# Edits at the interface of a VHH and a nitrile hydratase beta subunit domain-containing protein

The surface covered by the binder combines exposed aromatic and aliphatic side chains with a cluster of acidic residues. It belongs to a nitrile hydratase beta subunit domain-containing protein from Pseudomonadota, and the binder is a nanobody (VHH) of 126 residues. Every structure and every effect on binding described here was computed; none was measured. Residues are numbered sequentially along each chain as shown.

Target sequence: MTAFAPGDNVLVRDDWPETGGAVHIRTPHYVRGMQGEIRAYLGRFPNPEDLAFARPAPELELYHVAFPLQAIWPEGRGDDEILIEIYETWLARP
Starting binder sequence: QVQLVESGGGLVQAGGSLRLSCAVSGRGFIIIEMGWFRQAPGKEREFVATIVRGTGRELYADSVKGRFTISRDTAKNMVFLQMNSLKIEDTALYYCAVLVLTRYGSSYYPDEEDYWGQGTQVTVSS

Structure prediction before any mutation:
């Protein structure tokens, strides 16, 4: 059973570990703190935050998450979306 | 395709100021975020500052907060870094970087590759 299912609303963590030193974070800055919609479950993969530093990397669920384009690019069409791969550790229920 | 050219580096005394510029050119993409990174010899590249195009949200590394200011000119696809109160430890090769989206149908996706310039050298002397 996965943590999220297609159609679920999720909130991207509004957290910024990059300001404090060397880290490797895949979650884009421009969606942090935003609400998105789970579009697909993509599988389980080793956590890239750990792999980048040769640490033991537990597998995490990866999702495609959709966001309204206009939330980030106001000149976009109202029905256009951005699709981003985001690991479960960066997602929460709103 | 996406080309980035940094300028404005140079030699400056500690306590001085420099302003870096980066011009982004090319077609077929939307620039969603622009930023600055730096790399001193023998060290890993580190984050300096970034700005999100749509929201204008700025983020700074703790080591530069209060001294550096990022800004942009969206009409000219340029990003700037005003560096004040420079310290010897700010000496590094400074890179401009952008994140872009590419359209497929009604959906936009981040490109798999980050786009970087060649870097501009900043050297702070005592």
């Amino acid at each position: 059973m996965t943590a999220f299912a297609p159609g679920d609303n999720v909130l991207v963590r509004d957290d910024w570990p990059e300001t404090g030193g060397a880290v490797h974070i895949r979650t884009p800055h421009y969606v942090r703190g935003m609400q998105g919609e789970i579009r697909a479950y993509l599988g389980r993969f080793p956590n890239p935050e750990d792999l980048a530093f040769a640490r033991p990397a537990p597998e995490l669920e990866l999702y495609h998450v959709a966001f309204p384009l206009q939330a980030i690019w106001p000149e976009g069409r109202g029905d256009d979306e951005i699709l981003i791969e985001i690991y479960e550790t960066w997602l929460a229920r709103p | 395709q996406v080309q980035l050219v940094e300028s404005g580096g140079g030699l400056v005394q500690a306590g001085g100021s420099l302003r870096l510029s980066c011009a982004v050119s090319g077609r077929g993409f939307i620039i969603i975020e622009m930023g600055w990174f730096r790399q001193a010899p023998g060290k890993e590249r580190e984050f300096v500052a970034t700005i999100v195009r749509g929201t204008g949200r700025e983020l700074y590394a703790d080591s530069v907060k209060g001294r550096f200011t990022i800004s942009r000119d969206t009409a000219k696809n340029m990003v700037f870094l005003q560096m004040n109160s420079l310290k010897i430890e700010d000496t590094a090769l400074y890179y401009c970087a952008v994140l872009v989206l590419t359209r497929y149908g009604s959906s936009y996706y981040p490109d798999e590759e980050d786009y970087w310039g060649q870097g501009t050298q900043v050297t702070v002397s005592s």

On the target, W16, T19, H29 and Y30 faced mainly CDR2 and CDR1 of the binder, L69, I72 and W73 formed a greasy patch, and the stretch from D79 to I84 ran beside CDR3. In the starting model, binder I30 and I32 lay on the greasy patch, E33 hydrogen-bonded to H29, and R57 and L59 covered W16. From CDR3, L101 and Y108 reached I82, while Y109 and P110 covered L83 and I84. Each round below edited the parent sequence, meaning the best design so far.

1. The first round made two CDR3 edits, S to T at position 107 and Y to W at position 108. S107 had only grazed target E81 and L83; Y108 sat against L69, D80 and I82 and paired backbone to backbone with E81 and L83. The affinity annotation for the pair was a predicted improvement over the parent sequence, and both edits were carried forward. In the new model T107 rested on L83, and W108 kept its neighbors and added a hydrogen bond to D80. Tryptophan's larger aromatic surface plus a polar N-H probably suits a greasy patch beside an acid, though the two edits were not separated.

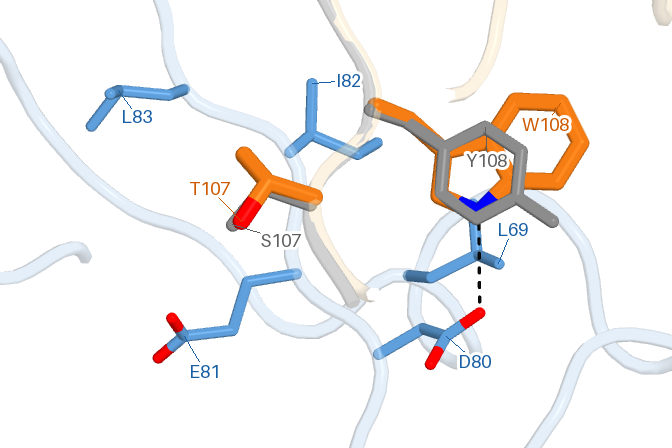
Close-up of Y to W at position 108 and S to T at position 107, with target residues L69, D80, E81, I82 and L83. Each close-up shows one of several predicted models, with close polar atoms joined by dashes; the text goes by what most predictions agree on, which may be fewer bonds.

2. This round tested T to R at position 50, in CDR2, where T50 made slight contact with target H29. On the target, the edit was a probable wash by prediction, and the parent sequence stood. R50 hydrogen-bonded to H29 and lay against it, and binder L99 regained contact with Y30. These extra contacts brought no predicted gain, perhaps because a long, flexible side chain gives up freedom when it is held in place.

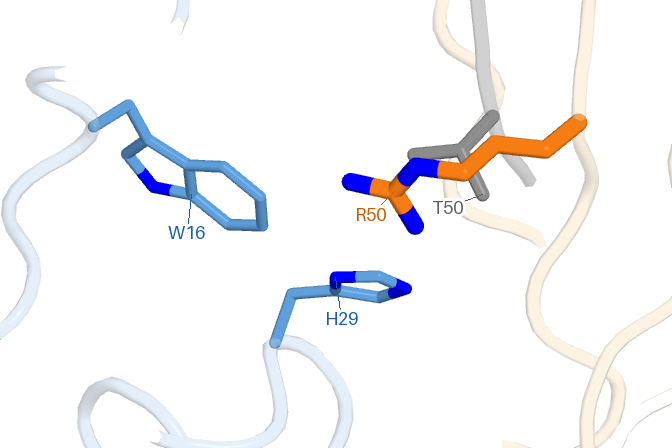
Close-up of T to R at position 50, with target residues W16 and H29.

3. The edit was R to S at position 103, in CDR3. R103 sat near target R77, a pairing of like charges. Under this edit, binding to the target was predicted to be unaffected, so R103 stayed. S103 had no steady contact with the target. Removing the repulsion might have been expected to help; the flat result suggests that it was weak, or that something else offset the relief.

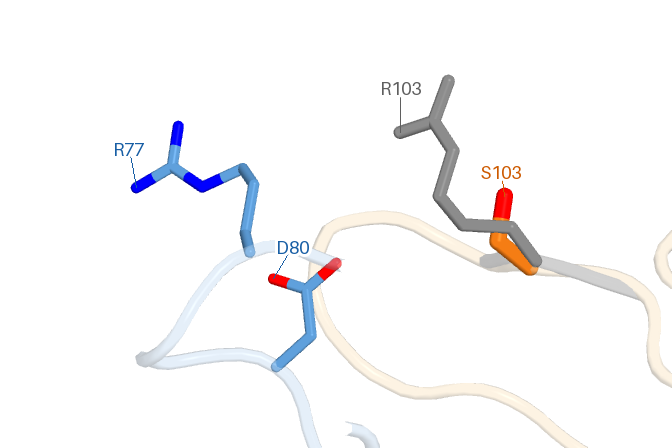
Close-up of R to S at position 103, with target residues R77 and D80.

4. Two neighboring CDR3 positions changed together: T to D at position 107 and W to Y at position 108. T107 covered target L83, while W108 lay on L69, D80 and I82, hydrogen-bonded to D80 and paired with the backbone of E81 and L83. With the binder taking on both edits, its engagement with the target was predicted to be impaired, and the parent sequence was kept. Neither new residue held a steady contact, and L101 lost I82, although L99 gained Y30 and P110 gained I82. An added negative charge beside D80 and E81 is a likely contributor, but the pair was tested only as a unit.

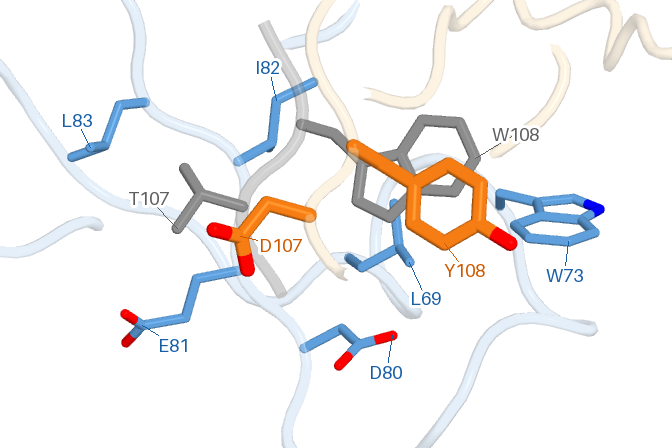
Close-up of W to Y at position 108 and T to D at position 107, with target residues L69, W73, D80, E81, I82 and L83.

5. One edit fell in CDR2, G to S at position 54, and one in CDR3, R to K at position 103. G54 lightly touched target I72, and R103 sat near R77. The affinity annotation for the pair was no predicted departure from the parent sequence, which was retained. S54 now rested on I72 and K103 formed a salt bridge with D80 while still close to R77. Elsewhere, binder I32 lost I72 and D62 lost its backbone bond with T19, so gains and losses may have cancelled.

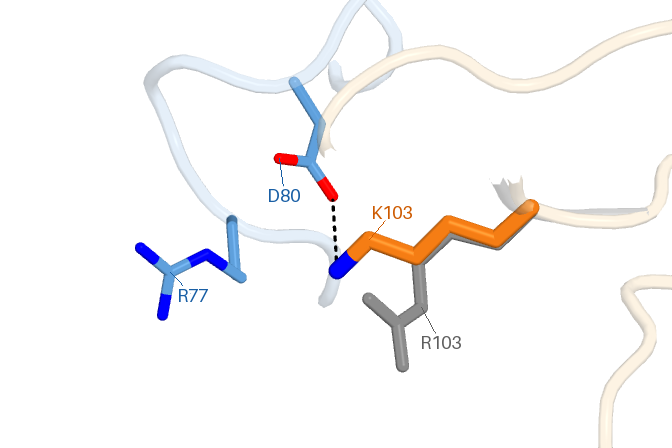
Close-up of R to K at position 103, with target residues R77 and D80.

6. This round joined T to S at position 50 with T to R at position 107. T50 had a marginal contact with target H29, and T107 covered L83. On the target, the two edits were a probable wash by prediction, and neither was adopted. S50 hydrogen-bonded to H29; R107 kept L83 and formed a salt bridge with E81, but also came close to R39. Attraction to the acid and repulsion from the arginine may have balanced.

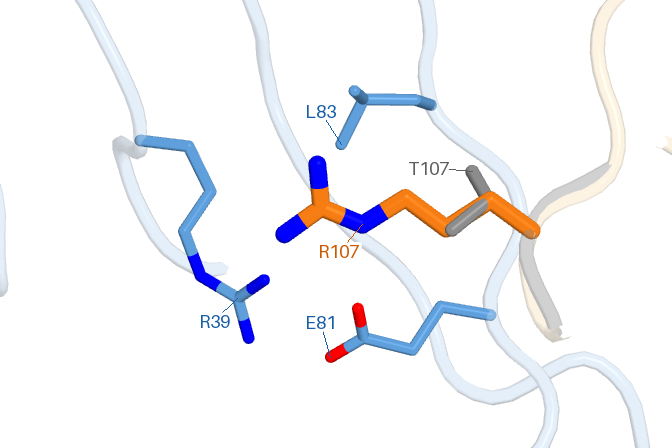
Close-up of T to R at position 107, with target residues R39, E81 and L83.

7. The edits were G to L at position 54 and W to I at position 108. G54 had slight contact with target I72; W108 held L69, D80 and I82, with its hydrogen bond to D80 and backbone pairing to E81 and L83. Under these edits, binding to the target was predicted to be far worse, and the parent sequence was unchanged. The model could not place either new residue reliably, so its contacts cannot be read. Isoleucine has neither an aromatic ring nor a polar group for D80, which may account for part of the loss; the share due to L54 is unknown.

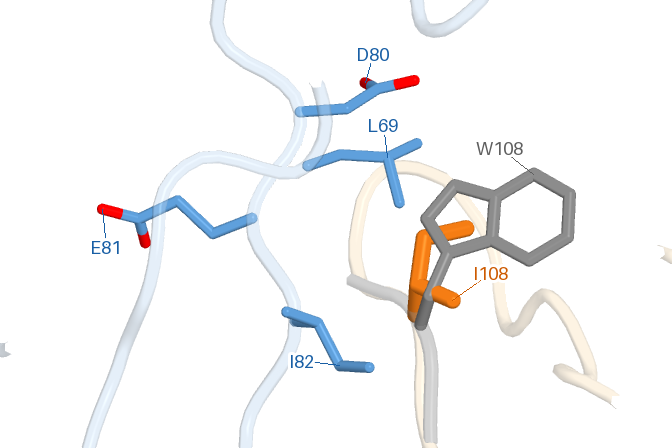
Close-up of W to I at position 108, with target residues L69, D80, E81 and I82.

8. Two adjacent CDR2 edits were made, R to V at position 53 and G to N at position 54. R53 lay against target W73, and G54 grazed I72. With the binder taking on both, its engagement with the target was predicted to be enhanced, and V53 and N54 entered the parent sequence. V53 made no steady contact, but N54 settled on Y30 and I72, and its side chain hydrogen-bonded to the backbone of Y30. The salt bridge from R57 to D14 and the backbone bond from D62 to T19 disappeared. Asparagine's compact polar group probably helped, though R to V was not tested apart from it.

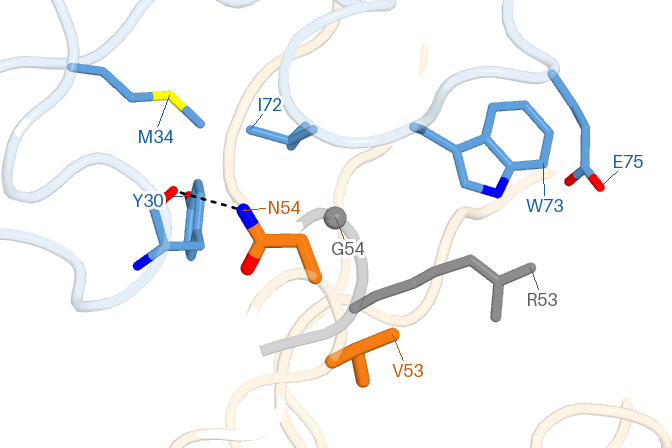
Close-up of G to N at position 54 and R to V at position 53, with target residues Y30, M34, I72, W73 and E75.

9. The edits were V to I at position 52, in CDR2, and S to R at position 106, in CDR3. V52 sat on target H29 and Y30, while S106 shared a backbone-to-backbone hydrogen bond with E81. The affinity annotation for the pair was a predicted decline from the parent sequence, which was kept. I52 added contact with W16, and R106 kept the backbone bond and gained a salt bridge with D79, but binder I32 lost I72. The added contacts do not explain the decline; the extra bulk may have disturbed the fit.

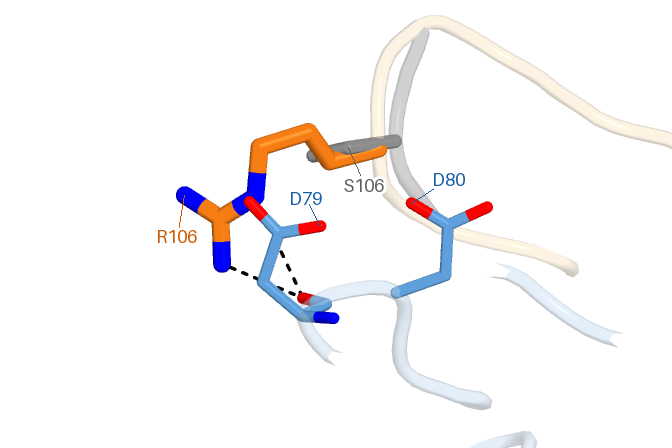
Close-up of S to R at position 106, with target residues D79 and D80.

10. A single CDR1 edit was made, I to V at position 32. I32 rested on target Y30 and I72. On the target, the edit was a probable improvement by prediction, and V32 was carried forward. V32 kept Y30 but gave up I72. Fewer contacts accompanied a better prediction, so the contact list does not explain it; the slightly smaller side chain may simply fit with less strain.

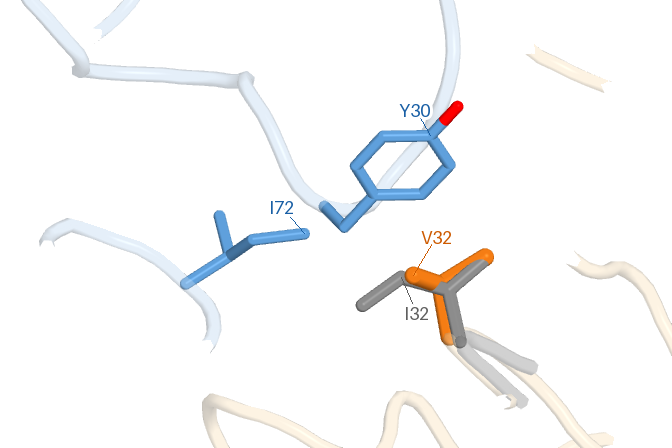
Close-up of I to V at position 32, with target residues Y30 and I72.

11. Two CDR3 aromatics were replaced: W to I at position 108 and Y to V at position 109. W108 covered target L69, D80 and I82 with a hydrogen bond to D80 and backbone pairing to E81 and L83; Y109 covered L83. Under these edits, binding to the target was predicted to be far worse, and both aromatics were retained. I108 kept its neighbors and backbone pairing but lost the hydrogen bond to D80, and V109 only skimmed L83. S106 lost its backbone bond to E81, while R103 gained a salt bridge with D80. Lost aromatic surface is the likely common thread, with no way to divide the blame.

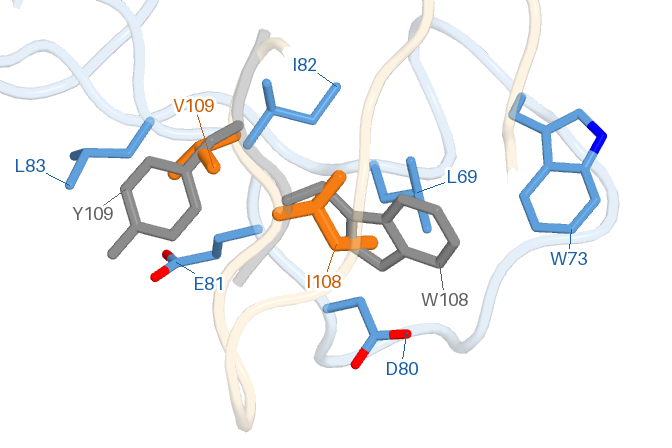
Close-up of W to I at position 108 and Y to V at position 109, with target residues L69, W73, D80, E81, I82 and L83.

12. The edits were E to Y at position 33, in CDR1, and S to R at position 106. E33 hydrogen-bonded to target H29 and lay against it; S106 had its backbone bond with E81. With the binder taking on both edits, its engagement with the target was predicted to be severely impaired, and neither was kept. Y33 still covered H29 but lost the hydrogen bond. R106 formed a salt bridge with D79 yet sat near R77, and R57 regained its salt bridge with D14. Loss of the acidic group facing H29 is a plausible cause, but R106 may share it.

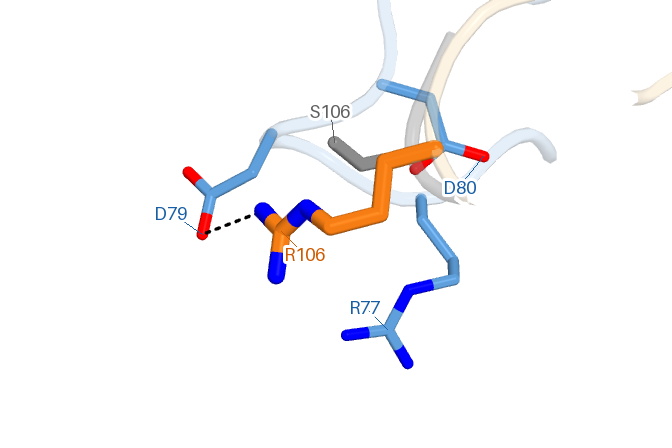
Close-up of S to R at position 106, with target residues R77, D79 and D80.

13. This round made L to K at position 99 and D to A at position 111, both in CDR3. Neither L99 nor D111 had a steady contact with the target. The affinity annotation for the pair was a predicted improvement over the parent sequence, and both edits were carried forward. K99 and A111 made no steady contact either, and L59 lost H29. The contacts therefore leave the gain unexplained; both edits make the binder more positive, which might help at a distance against a target richer in acidic than basic residues.

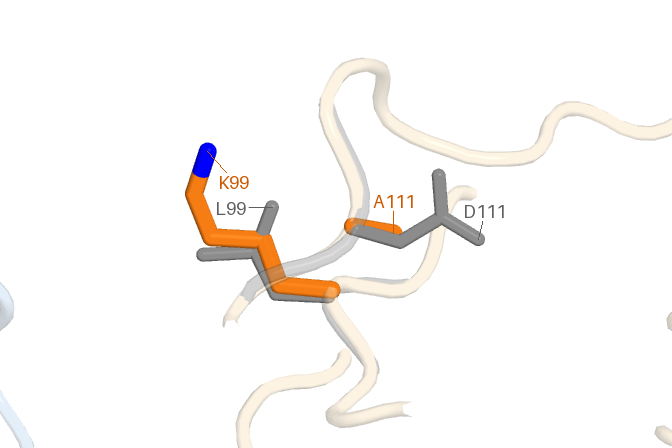
Close-up of L to K at position 99 and D to A at position 111, with no target residue near enough to be drawn.

14. The edits were E to W at position 33 and R to K at position 57. E33 hydrogen-bonded to target H29 and lay against it, and R57 lay on W16. On the target, the pair was a probable and large impairment by prediction, and the parent sequence stood. W33 kept both kinds of contact with H29, K57 stayed on W16, and V52 gained W16. The listed contacts do not show what failed; the lost negative charge at position 33 is one candidate.

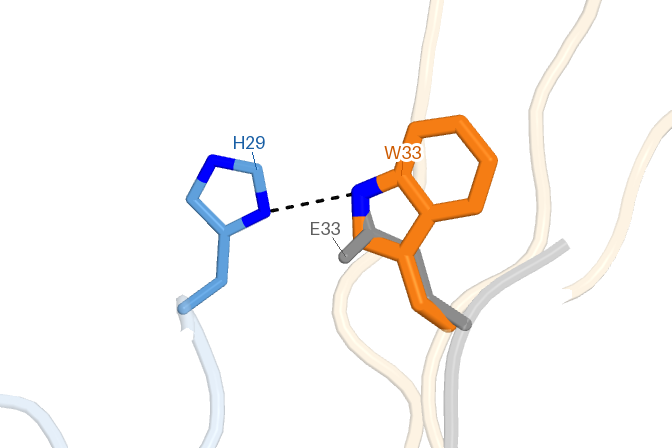
Close-up of E to W at position 33, with target residue H29.

15. Here V to L at position 32 was paired with R to N at position 57. V32 rested on target Y30 and R57 on W16. Under these edits, binding to the target was predicted to be worse, and neither was adopted. L32 and N57 kept those same contacts, but L101 lost Y30. The larger side chain at position 32 may have crowded its surroundings, though the shorter one at position 57 could also matter.

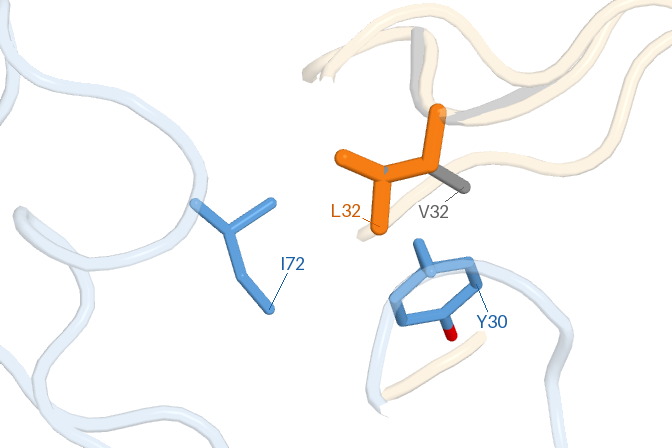
Close-up of V to L at position 32, with target residues Y30 and I72.

16. A single edit was made near the end of CDR3, P to I at position 110. P110 lay on target I84. With the binder taking on this edit, its engagement with the target was predicted to be severely impaired, and P110 was retained. I110 could not be placed reliably in the model, so no new contacts can be described. Because isoleucine is also greasy, lost hydrophobicity is an unlikely cause; proline's rigidity may be what matters.

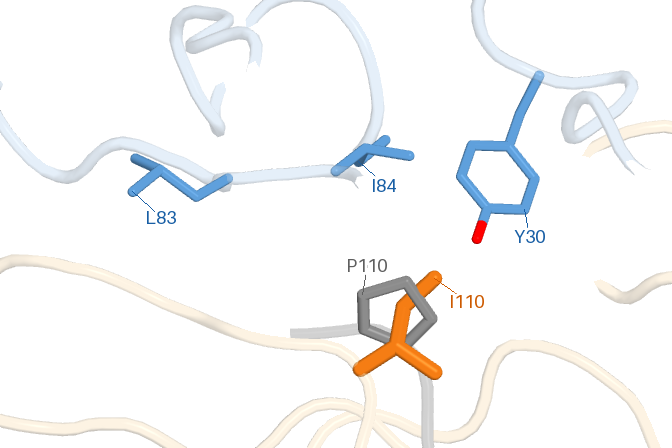
Close-up of P to I at position 110, with target residues Y30, L83 and I84.

17. The edits were I to P at position 30, in CDR1, and L to F at position 101, in CDR3. I30 covered target L69 and W73, and L101 covered Y30 and I82. The affinity annotation for the pair was a large predicted decline from the parent sequence, which was kept. P30 held W73 but lost L69. F101 reached Y30, L69, I72 and I82, W108 gained W73, and N54 lost its packing against Y30. More aromatic contact did not rescue the design, perhaps because the bulkier F101 disturbed its neighbors.

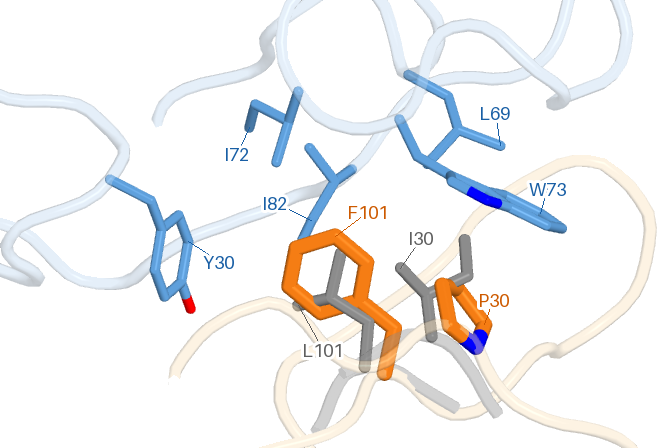
Close-up of L to F at position 101 and I to P at position 30, with target residues Y30, L69, I72, W73 and I82.

18. Two CDR1 edits were combined, I to A at position 30 and V to I at position 32. I30 lay on target L69 and W73, and V32 on Y30. On the target, the pair was a probable impairment by prediction, and the parent sequence was unchanged. A30 kept W73 but lost L69, while I32 touched both Y30 and I72. N54 gained a hydrogen bond to the backbone of A71, but N54 and L101 both lost contact with Y30. Alanine's smaller greasy surface is a likely factor, alongside the return of the bulkier I32.

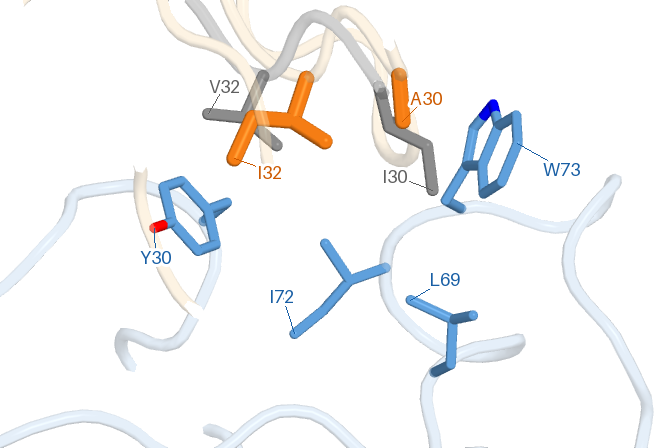
Close-up of V to I at position 32 and I to A at position 30, with target residues Y30, L69, I72 and W73.

The best design overall was the parent sequence left by round 13, carrying V32, V53, N54, K99, T107, W108 and A111. It was predicted to bind far better than the starting design, with a confidently modelled interface.

Best binder sequence: QVQLVESGGGLVQAGGSLRLSCAVSGRGFIIVEMGWFRQAPGKEREFVATIVVNTGRELYADSVKGRFTISRDTAKNMVFLQMNSLKIEDTALYYCAVKVLTRYGSTWYPAEEDYWGQGTQVTVSS

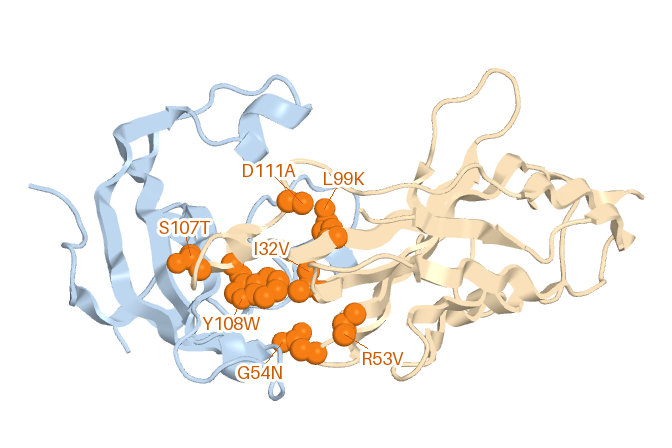
The whole final complex, with the target in pale blue, the binder in pale orange, and side chains that differ from the start as orange spheres.

What this target wants from a binder, as far as the predictions show, is a greasy and aromatic CDR3 with well-placed polar groups. At position 108 they favor tryptophan, which covers L69 and I82 and hydrogen-bonds to D80; tyrosine and isoleucine fared worse there, though always alongside another edit. P110, against I84, has the clearest support, since replacing it alone was predicted to be very costly. Y109 on L83 also looks worth keeping, on less certain evidence.

In CDR1, the predictions favor valine at position 32, small enough to meet Y30 without crowding, and an acidic residue at position 33 facing H29. A full-sized greasy side chain at position 30 appears useful against L69 and W73. In CDR2, a compact polar residue such as asparagine at position 54 suits Y30 and I72, while R57 is best left on W16; both lessons rest on paired edits.

Positions 50 and 103 tolerated change, so new contacts there promise little. The predictions advise against aromatics at position 33, arginine at position 106 despite its salt bridge to D79, and an acid at position 107 near D80 and E81, though companion edits cloud all three. The broader lesson is that fit outweighed contact count: several edits gained contacts without any predicted benefit, and I to V at position 32 improved the prediction while losing one.